The target is carbonic anhydrase from a Planctomycetota bacterium, possibly a single domain of the protein.

Target sequence: MLNSDTPQTFATAVNCMDGRVQTSVMVFAKARFGVDYVDMVTEAGAVANINEGVRRHVEISVQAHSSKGIVVAAHADCAGNPISDDEQKEQCREAARILKSDWPEMEVISIWEPLDGHLEILEY

Starting minibinder sequence: NESFDNLILRLQEGYKVVVAKDEDGNEQLALQAEDKDGEIFYILLDYDKEKNELTLKQVKAKEGSDEIVEKIAKEIKESKGIKSVNIVNVEIVQ

This is the structural model for those sequences.
């Protein structure tokens, strides 16, 4: 239901379908971009699978919802991408570069979820 | 927003950045802290992007936690990226 007091605003999140990460990524994206909602674009092992489907959903978020920015998140203990934490962090940075290349005007930020209750920004 | 990113990058060096609930039950970014007794409490991070101002907020502020929150606020104010830091305590009304 549209709130007529203020325009609704959106950001985009690209992360694994793993249910343990959804809340943290969403809350981070809201805080970072100052938005009401976050379009959650999920894929198993998303940082290793920036495929056509992921891109199509990001495009919808960017164009139809005027997304304020993109968060891409990797996480520990990822069944869809079972590699070391350091390798996943680097894949997350690379996924951010891929998304930035596809949408050069967008802010893109990468974060890490070690799944002990906290989150970290990954520095380029 | 470079100021926000630098704030979180600095905070994550010494604190866990987590999600915690505010007074309305909504999930917000927060710092996880420990009091003198080792009990965990949360300091909500409310960042005003337009003013580049940070508010540190406690719901159900515990006796003695004010010193810890003031220390954290001082550390953040010494950062060159944030214009001002405010501290707010919210009481639960029954």
């Amino acid at each position: 239901m549209l709130n007529s007091d203020t325009p609704q605003t959106f950001a985009t999140a690209v992360n694994c379908m793993d249910g343990r990460v959804q809340t943290s990524v969403m809350v981070f994206a809201k805080a970072r971009f100052g938005v009401d909602y976050v379009d959650m674009v999920t894929e198993a092992g998303a940082v290793a699978n920036i495929n056509e489907g992921v891109r199509r959903h990001v495009e919808i978020s960017v164009q139809a919802h005027s997304s304020k920015g993109i968060v891409v998140a990797a996480h520990a203990d990822c069944a869809g991408n079972p590699i070391s934490d350091d390798e996943q962090k680097e894949q997350c940075r690379e996924a951010a570069r891929i998304l930035k290349s596809d949408w050069p005007e967008m802010e893109v930020i990468s974060i890490w979820e070690p799944l002990d209750g906290h989150l970290e920004i990954l520095e380029y | 927003n470079e100021s926000f990113d630098n704030l979180i990058l600095r905070l994550q060096e010494g604190y866990k950045v987590v999600v915690a609930k505010d007074e309305d039950g909504n999930e917000q970014l927060a710092l996880q802290a420990e009091d003198k007794d080792g009990e965990i409490f949360y300091i909500l991070l409310d960042y005003d992007k337009e003013k580049n101002e940070l508010t540190l907020k406690q719901v159900k502020a515990k006796e003695g936690s004010d010193e810890i929150v003031e220390k954290i606020a001082k550390e953040i104010k010494e950062s060159k990226g944030i214009k001002s830091v405010n501290i707010v305590n919210v009481e639960i009304v029954q």

All structures here are modeled, and every effect on binding is a prediction drawn from them, not a measurement.

## Variant 1

The starting design, the first template, receives Phe4Thr and Val17His. Binder Phe4, in helix 1, rests against target Phe28, Ala31 and Arg32. Binder Val17, in strand 1, contacts target Leu119 and shares a backbone hydrogen bond with it. The variant is predicted to bind far more weakly and is dropped. No reliable binding mode emerges, possibly because both changes put polar groups against largely nonpolar surfaces.

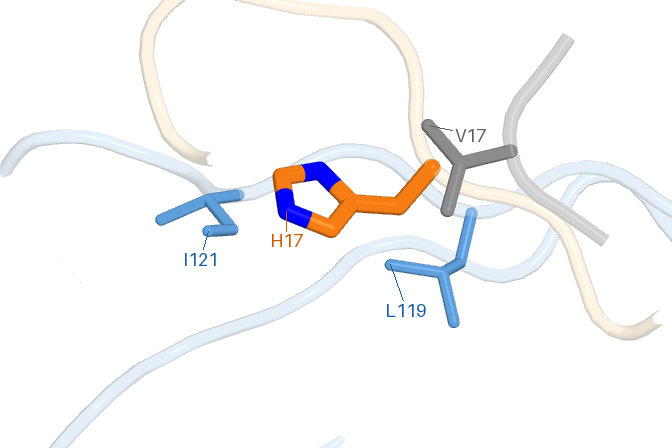
Val17His beside target Leu119 and Ile121, with the old side chain in gray, the new one in orange and target residues in blue. Dashes in these pictures mark polar contacts in a single prediction; the description keeps to bonds found in a majority of the models.

## Variant 2

Asn1Asp, Phe4Met, Val17Thr and Glu27Asp are combined. Besides positions 4 and 17, they alter binder Asn1, which makes a backbone hydrogen bond with target Glu107, and binder Glu27 in strand 2, which grazes target Thr23 and Val27. Predicted binding is sharply reduced, so the template stands. The binder cannot be placed with confidence. Thr17 keeps valine's shape but adds a hydroxyl that may suit target Leu119 poorly, although no change is tested alone.

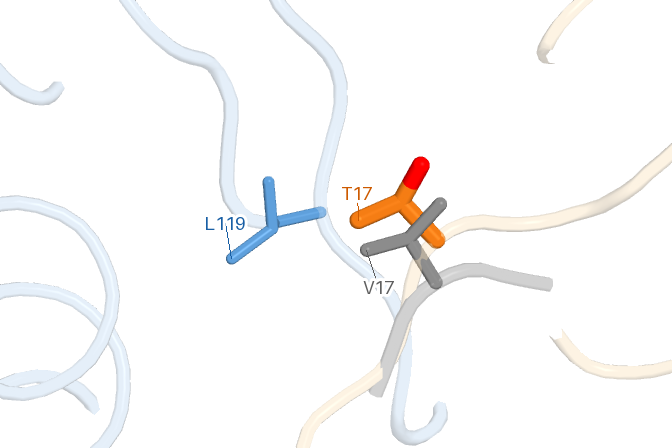
Val17Thr next to target Leu119.

## Variant 3

This variant carries Phe4Trp, Gln12Glu, Glu27Ser and Leu29Phe. Binder Gln12, in helix 1, lies against target Glu120 and hydrogen-bonds to the backbone of Ile121. Binder Leu29, in strand 2, meets Val27, Phe28 and Ala31 of a target helix. The changes are expected to reduce affinity greatly and are discarded. The complex is left ill defined. Glu12 could repel target Glu120, and the larger rings at 4 and 29 could crowd the helix.

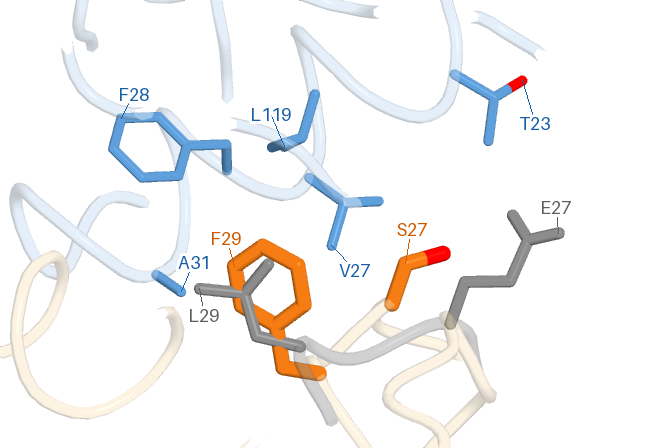
Leu29Phe and Glu27Ser with target Thr23, Val27, Phe28 and Ala31.

## Variant 4

Gln12Ala is joined by Val19Phe and Ala73Val. Binder Val19, in strand 1, sits against target Ser24 and Val27, while Ala73 in helix 2 has no lasting target contact. The set is predicted to destabilize the complex severely and is not kept. No dependable structure results. Alanine lacks the hydrogen-bonding side chain of Gln12, and phenylalanine may be too large for the space Val19 fills.

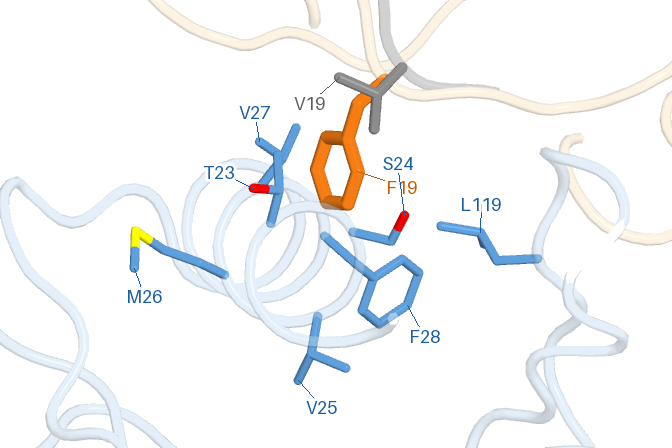
Val19Phe laid onto the template's pose, near target Ser24, Val27 and Phe28.

## Variant 5

The changes are Asn1Lys, Asp5Ile and Leu29Met. Binder Asp5, in helix 1, forms a salt bridge with target Arg32 and also touches Ile121; Asn1 and Leu29 adjoin target Glu107 and the target helix, respectively. Predicted binding is greatly reduced, and the template is retained. The binder's position becomes uncertain. Ile5 cannot form the salt bridge, but the loss could equally stem from Lys1 or the more flexible Met29.

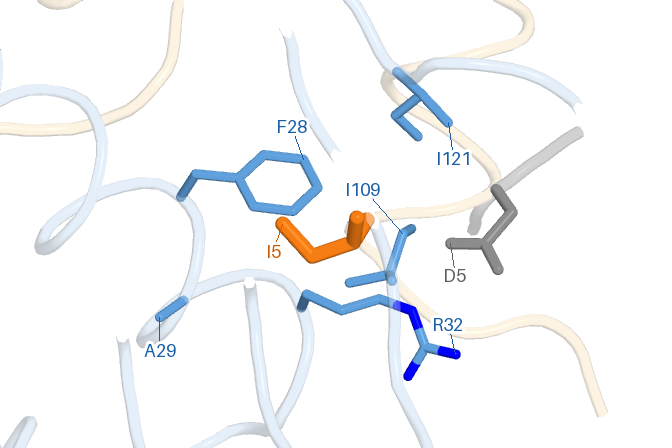
Asp5Ile laid onto the template's pose, near target Arg32, Ile109 and Ile121.

## Variant 6

Asn6Lys alters a helix 1 residue with no consistent target contact, and Glu27Asn alters one that only brushes target Thr23 and Val27. The variant is predicted to bind more tightly and becomes the template. Lys6 still makes no steady contact and Asn27 remains marginal, so the contacts do not explain the gain. The pair does make the binder less negative, which might suit the target's acidic residues.

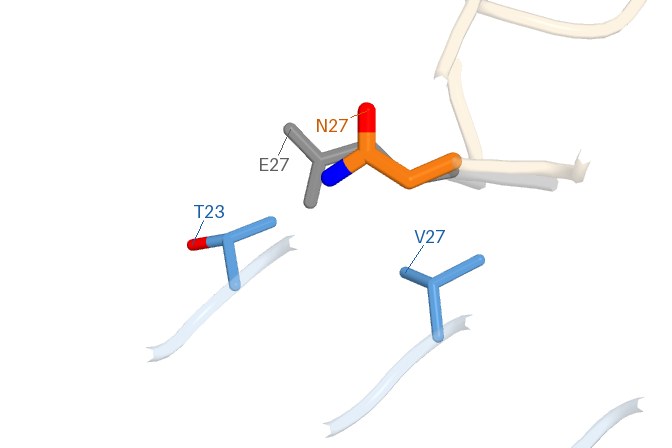
Glu27Asn with target Thr23 and Val27.

## Variant 7

Gln12Tyr, Val17Leu, Leu29Phe and Lys49Arg are introduced. The first three replace residues touching target Glu120 and Ile121, Leu119, and the target helix, respectively; binder Lys49, in a loop, skims target Phe33. Affinity is expected to fall steeply, and none is adopted. The model settles on no clear arrangement. Enlarging several closely fitted side chains may prevent the surfaces from meeting, and Leu17 also lacks the β-branching that favors a strand.

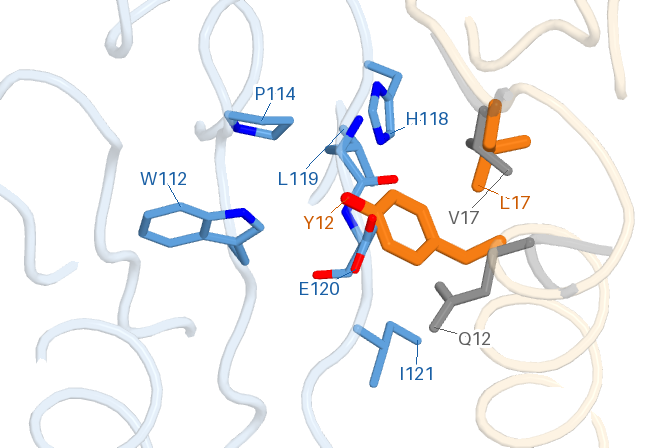
Gln12Tyr and Val17Leu laid onto the template's pose, near target Leu119, Glu120 and Ile121.

## Variant 8

Ile8Asn, Gln12His and Val18Leu come together. Binder Ile8, in helix 1, contacts target Ile121, as Gln12 does through its hydrogen bond, and Val18 in strand 1 touches target His118. The variant is predicted to bind much more weakly and is set aside. Its docking is unresolved. Asn8 would put an amide against a hydrophobic side chain, and His12 may not reproduce glutamine's hydrogen-bond geometry.

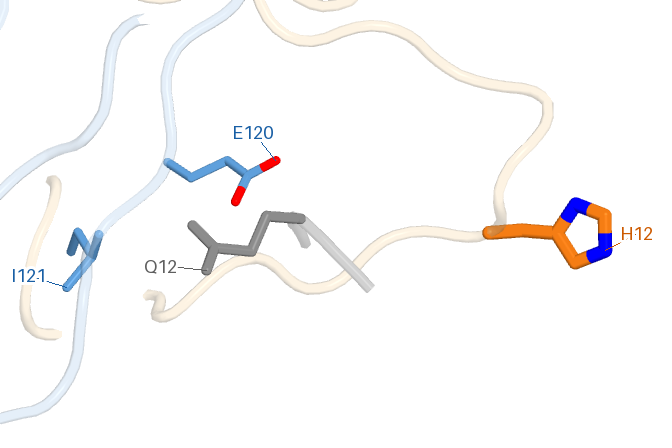
Gln12His laid onto the template's pose, beside target Glu120 and Ile121.

## Variant 9

Lys16Phe and Val18Ile both fall in strand 1. Binder Lys16 forms a salt bridge with target Asp116 and, like Val18, leans on target His118. The pair is predicted to destabilize the complex strongly, so the template stays. No trustworthy placement is found. Added nonpolar bulk may fit this polar target loop poorly and disturb the neighboring backbone bond of binder Val17.

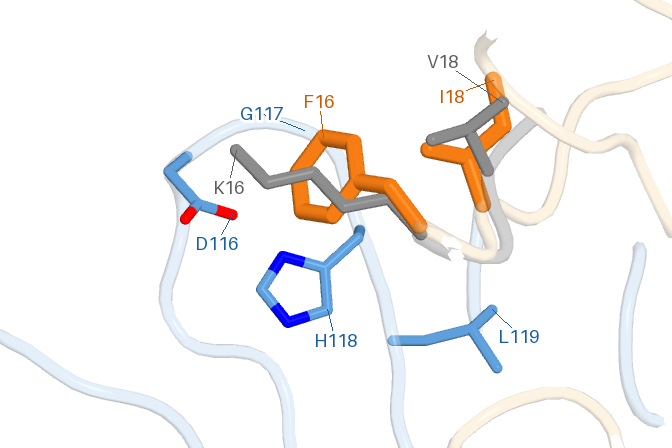
Lys16Phe and Val18Ile laid onto the template's pose, along target Asp116, Gly117, His118 and Leu119.

## Variant 10

Glu2Arg, Ile8Leu and Ser79Thr are made. Binder Glu2 and Ser79 are loop residues without regular target contacts, whereas Ile8 touches target Ile121. Predicted binding is improved, and this variant becomes the template.

Leu8 keeps the Ile121 contact, and Thr79 still has no steady partner. Arg2 reaches target Ile109, though it lies near the like charge of target Arg32. Binder Asn1 gains a backbone hydrogen bond with Arg32, and Lys49 now rests on target Phe33, also close to Arg32. Meanwhile, binder Phe4 leaves target Phe28 and Ala31, and the Lys16 salt bridge to target Asp116 disappears, so those contacts seem dispensable. Closer engagement of the binder's N terminus may account for the gain.

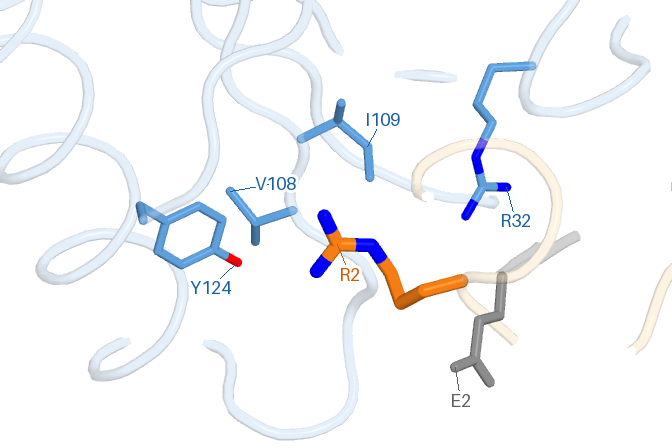
Glu2Arg with target Arg32, Val108, Ile109 and Tyr124.

## Variant 11

Gln28Tyr replaces a strand 2 residue that grazes target Val27. Lys49Trp replaces one that contacts target Phe33 and forms a salt bridge with Glu107, near the positive Arg32. The changes are expected to reduce affinity substantially and are dropped. Tyr28 remains peripheral, while Trp49 lies against target Arg32 and Phe33. Binder Asp5 and Asn27 gain contacts with target Ile109 and Val27, respectively. These additions do not explain the decline; the bulky indole may fit awkwardly.

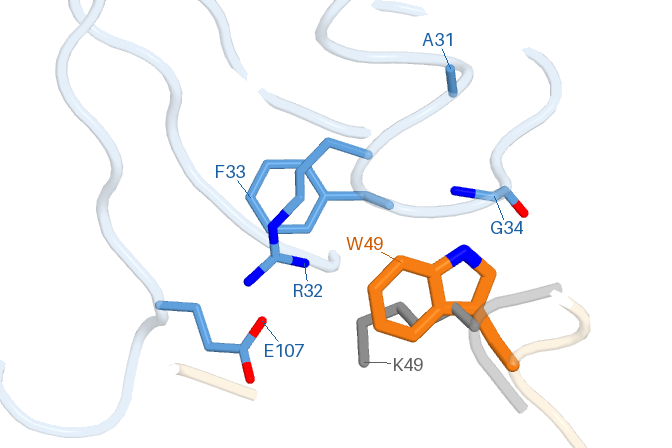
Lys49Trp with target Arg32, Phe33 and Glu107.

## Variant 12

This variant combines Asp5Tyr, Leu9Ile and Leu29Val. In the template, binder Asp5 pairs with target Arg32, Leu9 in helix 1 touches target Ile121 and Glu123, and Leu29 meets target Phe28 and Ala31. Predicted binding is greatly reduced, leaving the template in place. No well-defined complex forms. Tyr5 may be too bulky, Ile9 is less favorable in a helix, and Val29 may be too short to reach its partners.

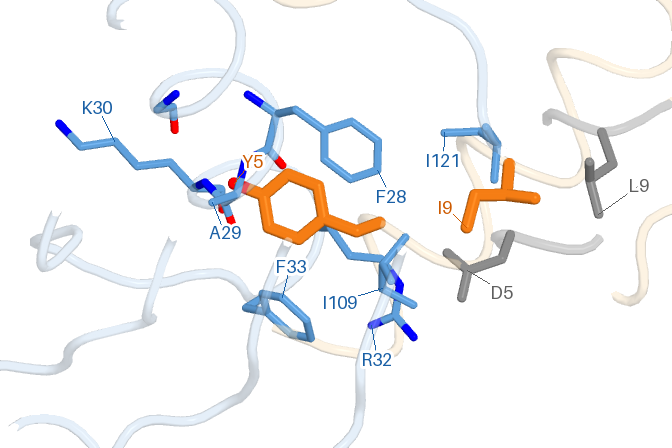
Asp5Tyr and Leu9Ile laid onto the template's pose, near target Arg32, Ile109 and Ile121.

## Variant 13

Leu9Lys, Gln28Arg, Asp37Ser and Lys49Val are applied. Binder Leu9 contacts target Ile121 and Glu123, Gln28 brushes target Val27, and the loop residue Asp37 has no steady partner. Lys49 lies by target Arg32, Phe33 and Glu107. The set is expected to enhance affinity and is carried forward as the template.

Lys9 extends along target Ile121, Leu122 and Tyr124, probably using its aliphatic stem. Val49 keeps the Phe33 contact without placing a charge near Arg32. Binder Arg2 takes over the salt bridge to target Glu107, despite nearing target Lys100. Arg28 and Ser37 add no contacts. Relieved repulsion and the rearranged salt bridge plausibly help, but the contributions cannot be separated.

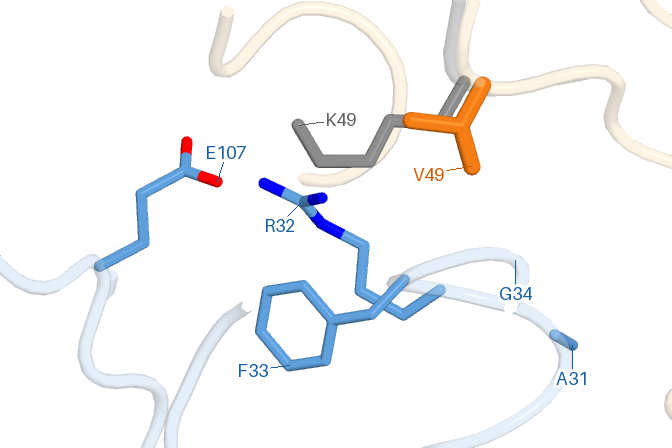
Lys49Val with target Arg32, Phe33 and Glu107.

## Variant 14

The changes are Phe4Lys, Asp5Leu, Lys9Ala and Leu29Ile. Binder Phe4 now only skims target Arg32, and Asp5 pairs with Arg32 and touches Tyr124. Lys9 follows the target's C terminus, while Leu29 meets target Phe28 and Ala31. The variant is predicted to bind far more weakly and is not kept. Its orientation cannot be established. Lys4 may repel Arg32 just as the balancing Asp5 is removed, and Ala9 offers little contact surface.

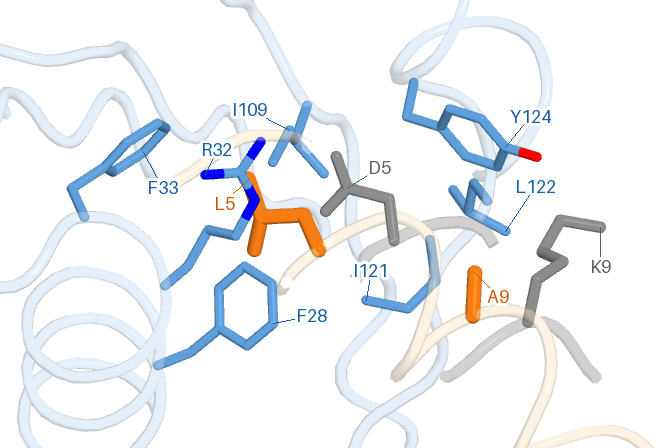
Asp5Leu and Lys9Ala laid onto the template's pose, near target Arg32, Ile121, Leu122 and Tyr124.

## Variant 15

Leu8Phe, Arg28Leu, Leu29Tyr and Tyr47Trp are combined. Binder Leu8 touches target Ile121, and Leu29 touches target Phe28 and Ala31. Binder Arg28 grazes target Val27, as Tyr47 in strand 3 does Ala31 and Arg32. The set is predicted to destabilize the complex markedly and is discarded.

The binder shifts. Phe8 moves to target Phe28 and Leu119, Tyr29 adds target Val27, and Leu28 and Trp47 stay marginal. Binder Phe4 regains target Phe28 and Ala31, and Asp5 reaches Ile121, but Arg2 loses its salt bridge to Glu107. The larger rings probably push the binder into a less favorable position.

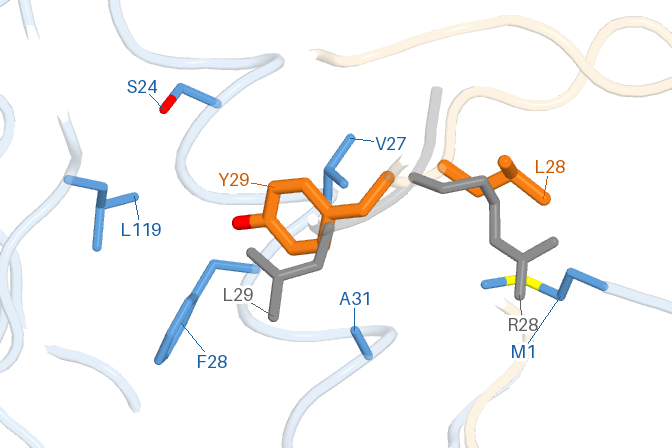
Leu29Tyr and Arg28Leu with target Val27, Phe28 and Ala31.

## Variant 16

Arg2Tyr removes a side chain that pairs with target Glu107 and touches Tyr124, near the positive Arg32 and Lys100. Val49Phe enlarges the residue resting on target Phe33. Affinity is expected to drop considerably, so the template is retained. Tyr2 still touches Glu107 and Tyr124 but cannot form a salt bridge. Phe49 contacts Arg32 instead of Phe33, and binder Lys9 loses target Leu122. As in variant 11, a ring at 49 accompanies the loss of a salt bridge to Glu107, and either could be responsible.

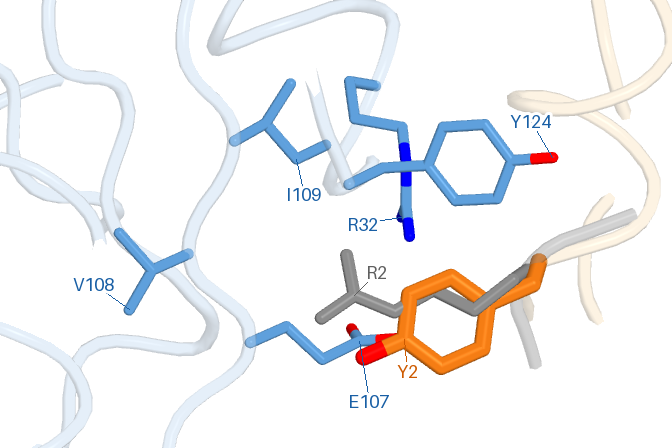
Arg2Tyr with target Arg32, Glu107 and Tyr124.

## Variant 17

Asp5Ile, Leu8Met and Val17Ile alter the binder residues facing target Arg32 and Tyr124, Ile121, and Leu119, respectively. Predicted binding is essentially unchanged, and the template stays.

Ile5 contacts target Arg32, Ile109 and Ile121, while Met8 only brushes Ile121. Ile17 preserves the backbone bond and contact with Leu119 and also reaches Ile121. Binder Asn1 loses its hydrogen bond to target Glu107, and Arg2 moves away from Arg32. New hydrophobic contacts may offset the lost polar ones. The Asp5 salt bridge is evidently replaceable here, so its removal alone need not explain variant 5.

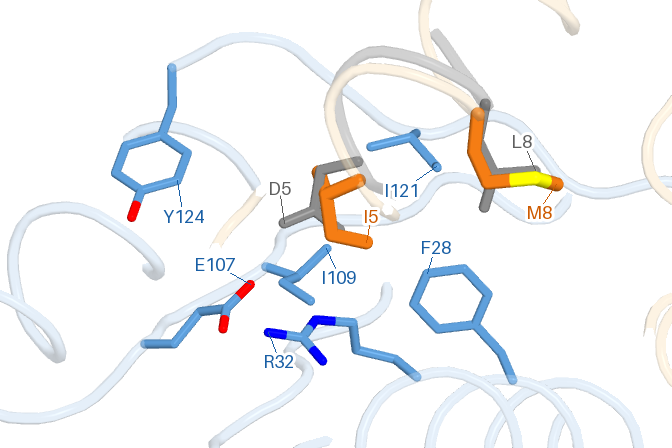
Asp5Ile and Leu8Met with target Arg32, Ile109 and Ile121.

## Final design and target preferences

Variant 13 is the best overall and is predicted to bind far more tightly than the starting design. It carries Glu2Arg, Asn6Lys, Ile8Leu, Leu9Lys, Glu27Asn, Gln28Arg, Asp37Ser, Lys49Val and Ser79Thr. Its interface is modeled with confidence and includes a contact between binder Lys6 and target Tyr124.

Final sequence: NRSFDKLLKRLQEGYKVVVAKDEDGNNRLALQAEDKSGEIFYILLDYDVEKNELTLKQVKAKEGSDEIVEKIAKEIKETKGIKSVNIVNVEIVQ

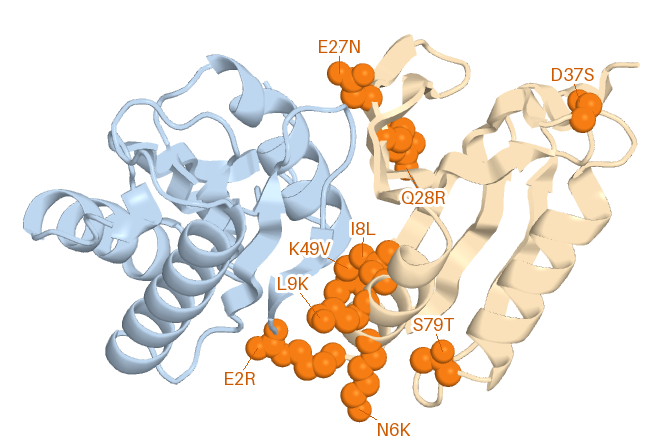
The final complex, with the target in pale blue, the binder in pale orange and side chains that differ from the start as orange spheres.

Because changes always come in groups, preferences at single positions remain inferences. Along the target's C-terminal segment, the predictions favor a β-branched hydrophobic residue, valine or isoleucine, at binder position 17, with its backbone bonded to target Leu119. They also favor Gln12 hydrogen-bonded to the backbone of target Ile121, a medium aliphatic residue at 8, and the long Lys9 reaching target Leu122 and Tyr124. Binder Lys16 and Val18 flank target His118.

Against the target helix, the favored binder residues are a compact Val19 and Leu29. Every variant replacing Leu29, Gln12 or Phe4 is predicted to bind much more weakly, although Phe4 has little contact in the final design.

Around target Arg32 and Glu107, the predictions favor Asn1 for backbone hydrogen bonds, Arg2 to pair with Glu107, and Asp5 to pair with Arg32, with isoleucine at 5 tolerated in one combination. A small, uncharged Val49 suits target Phe33. They disfavor aromatic side chains at binder positions 2, 5, 8, 12, 16, 19, 29 and 49, and polar ones at 8 and 17.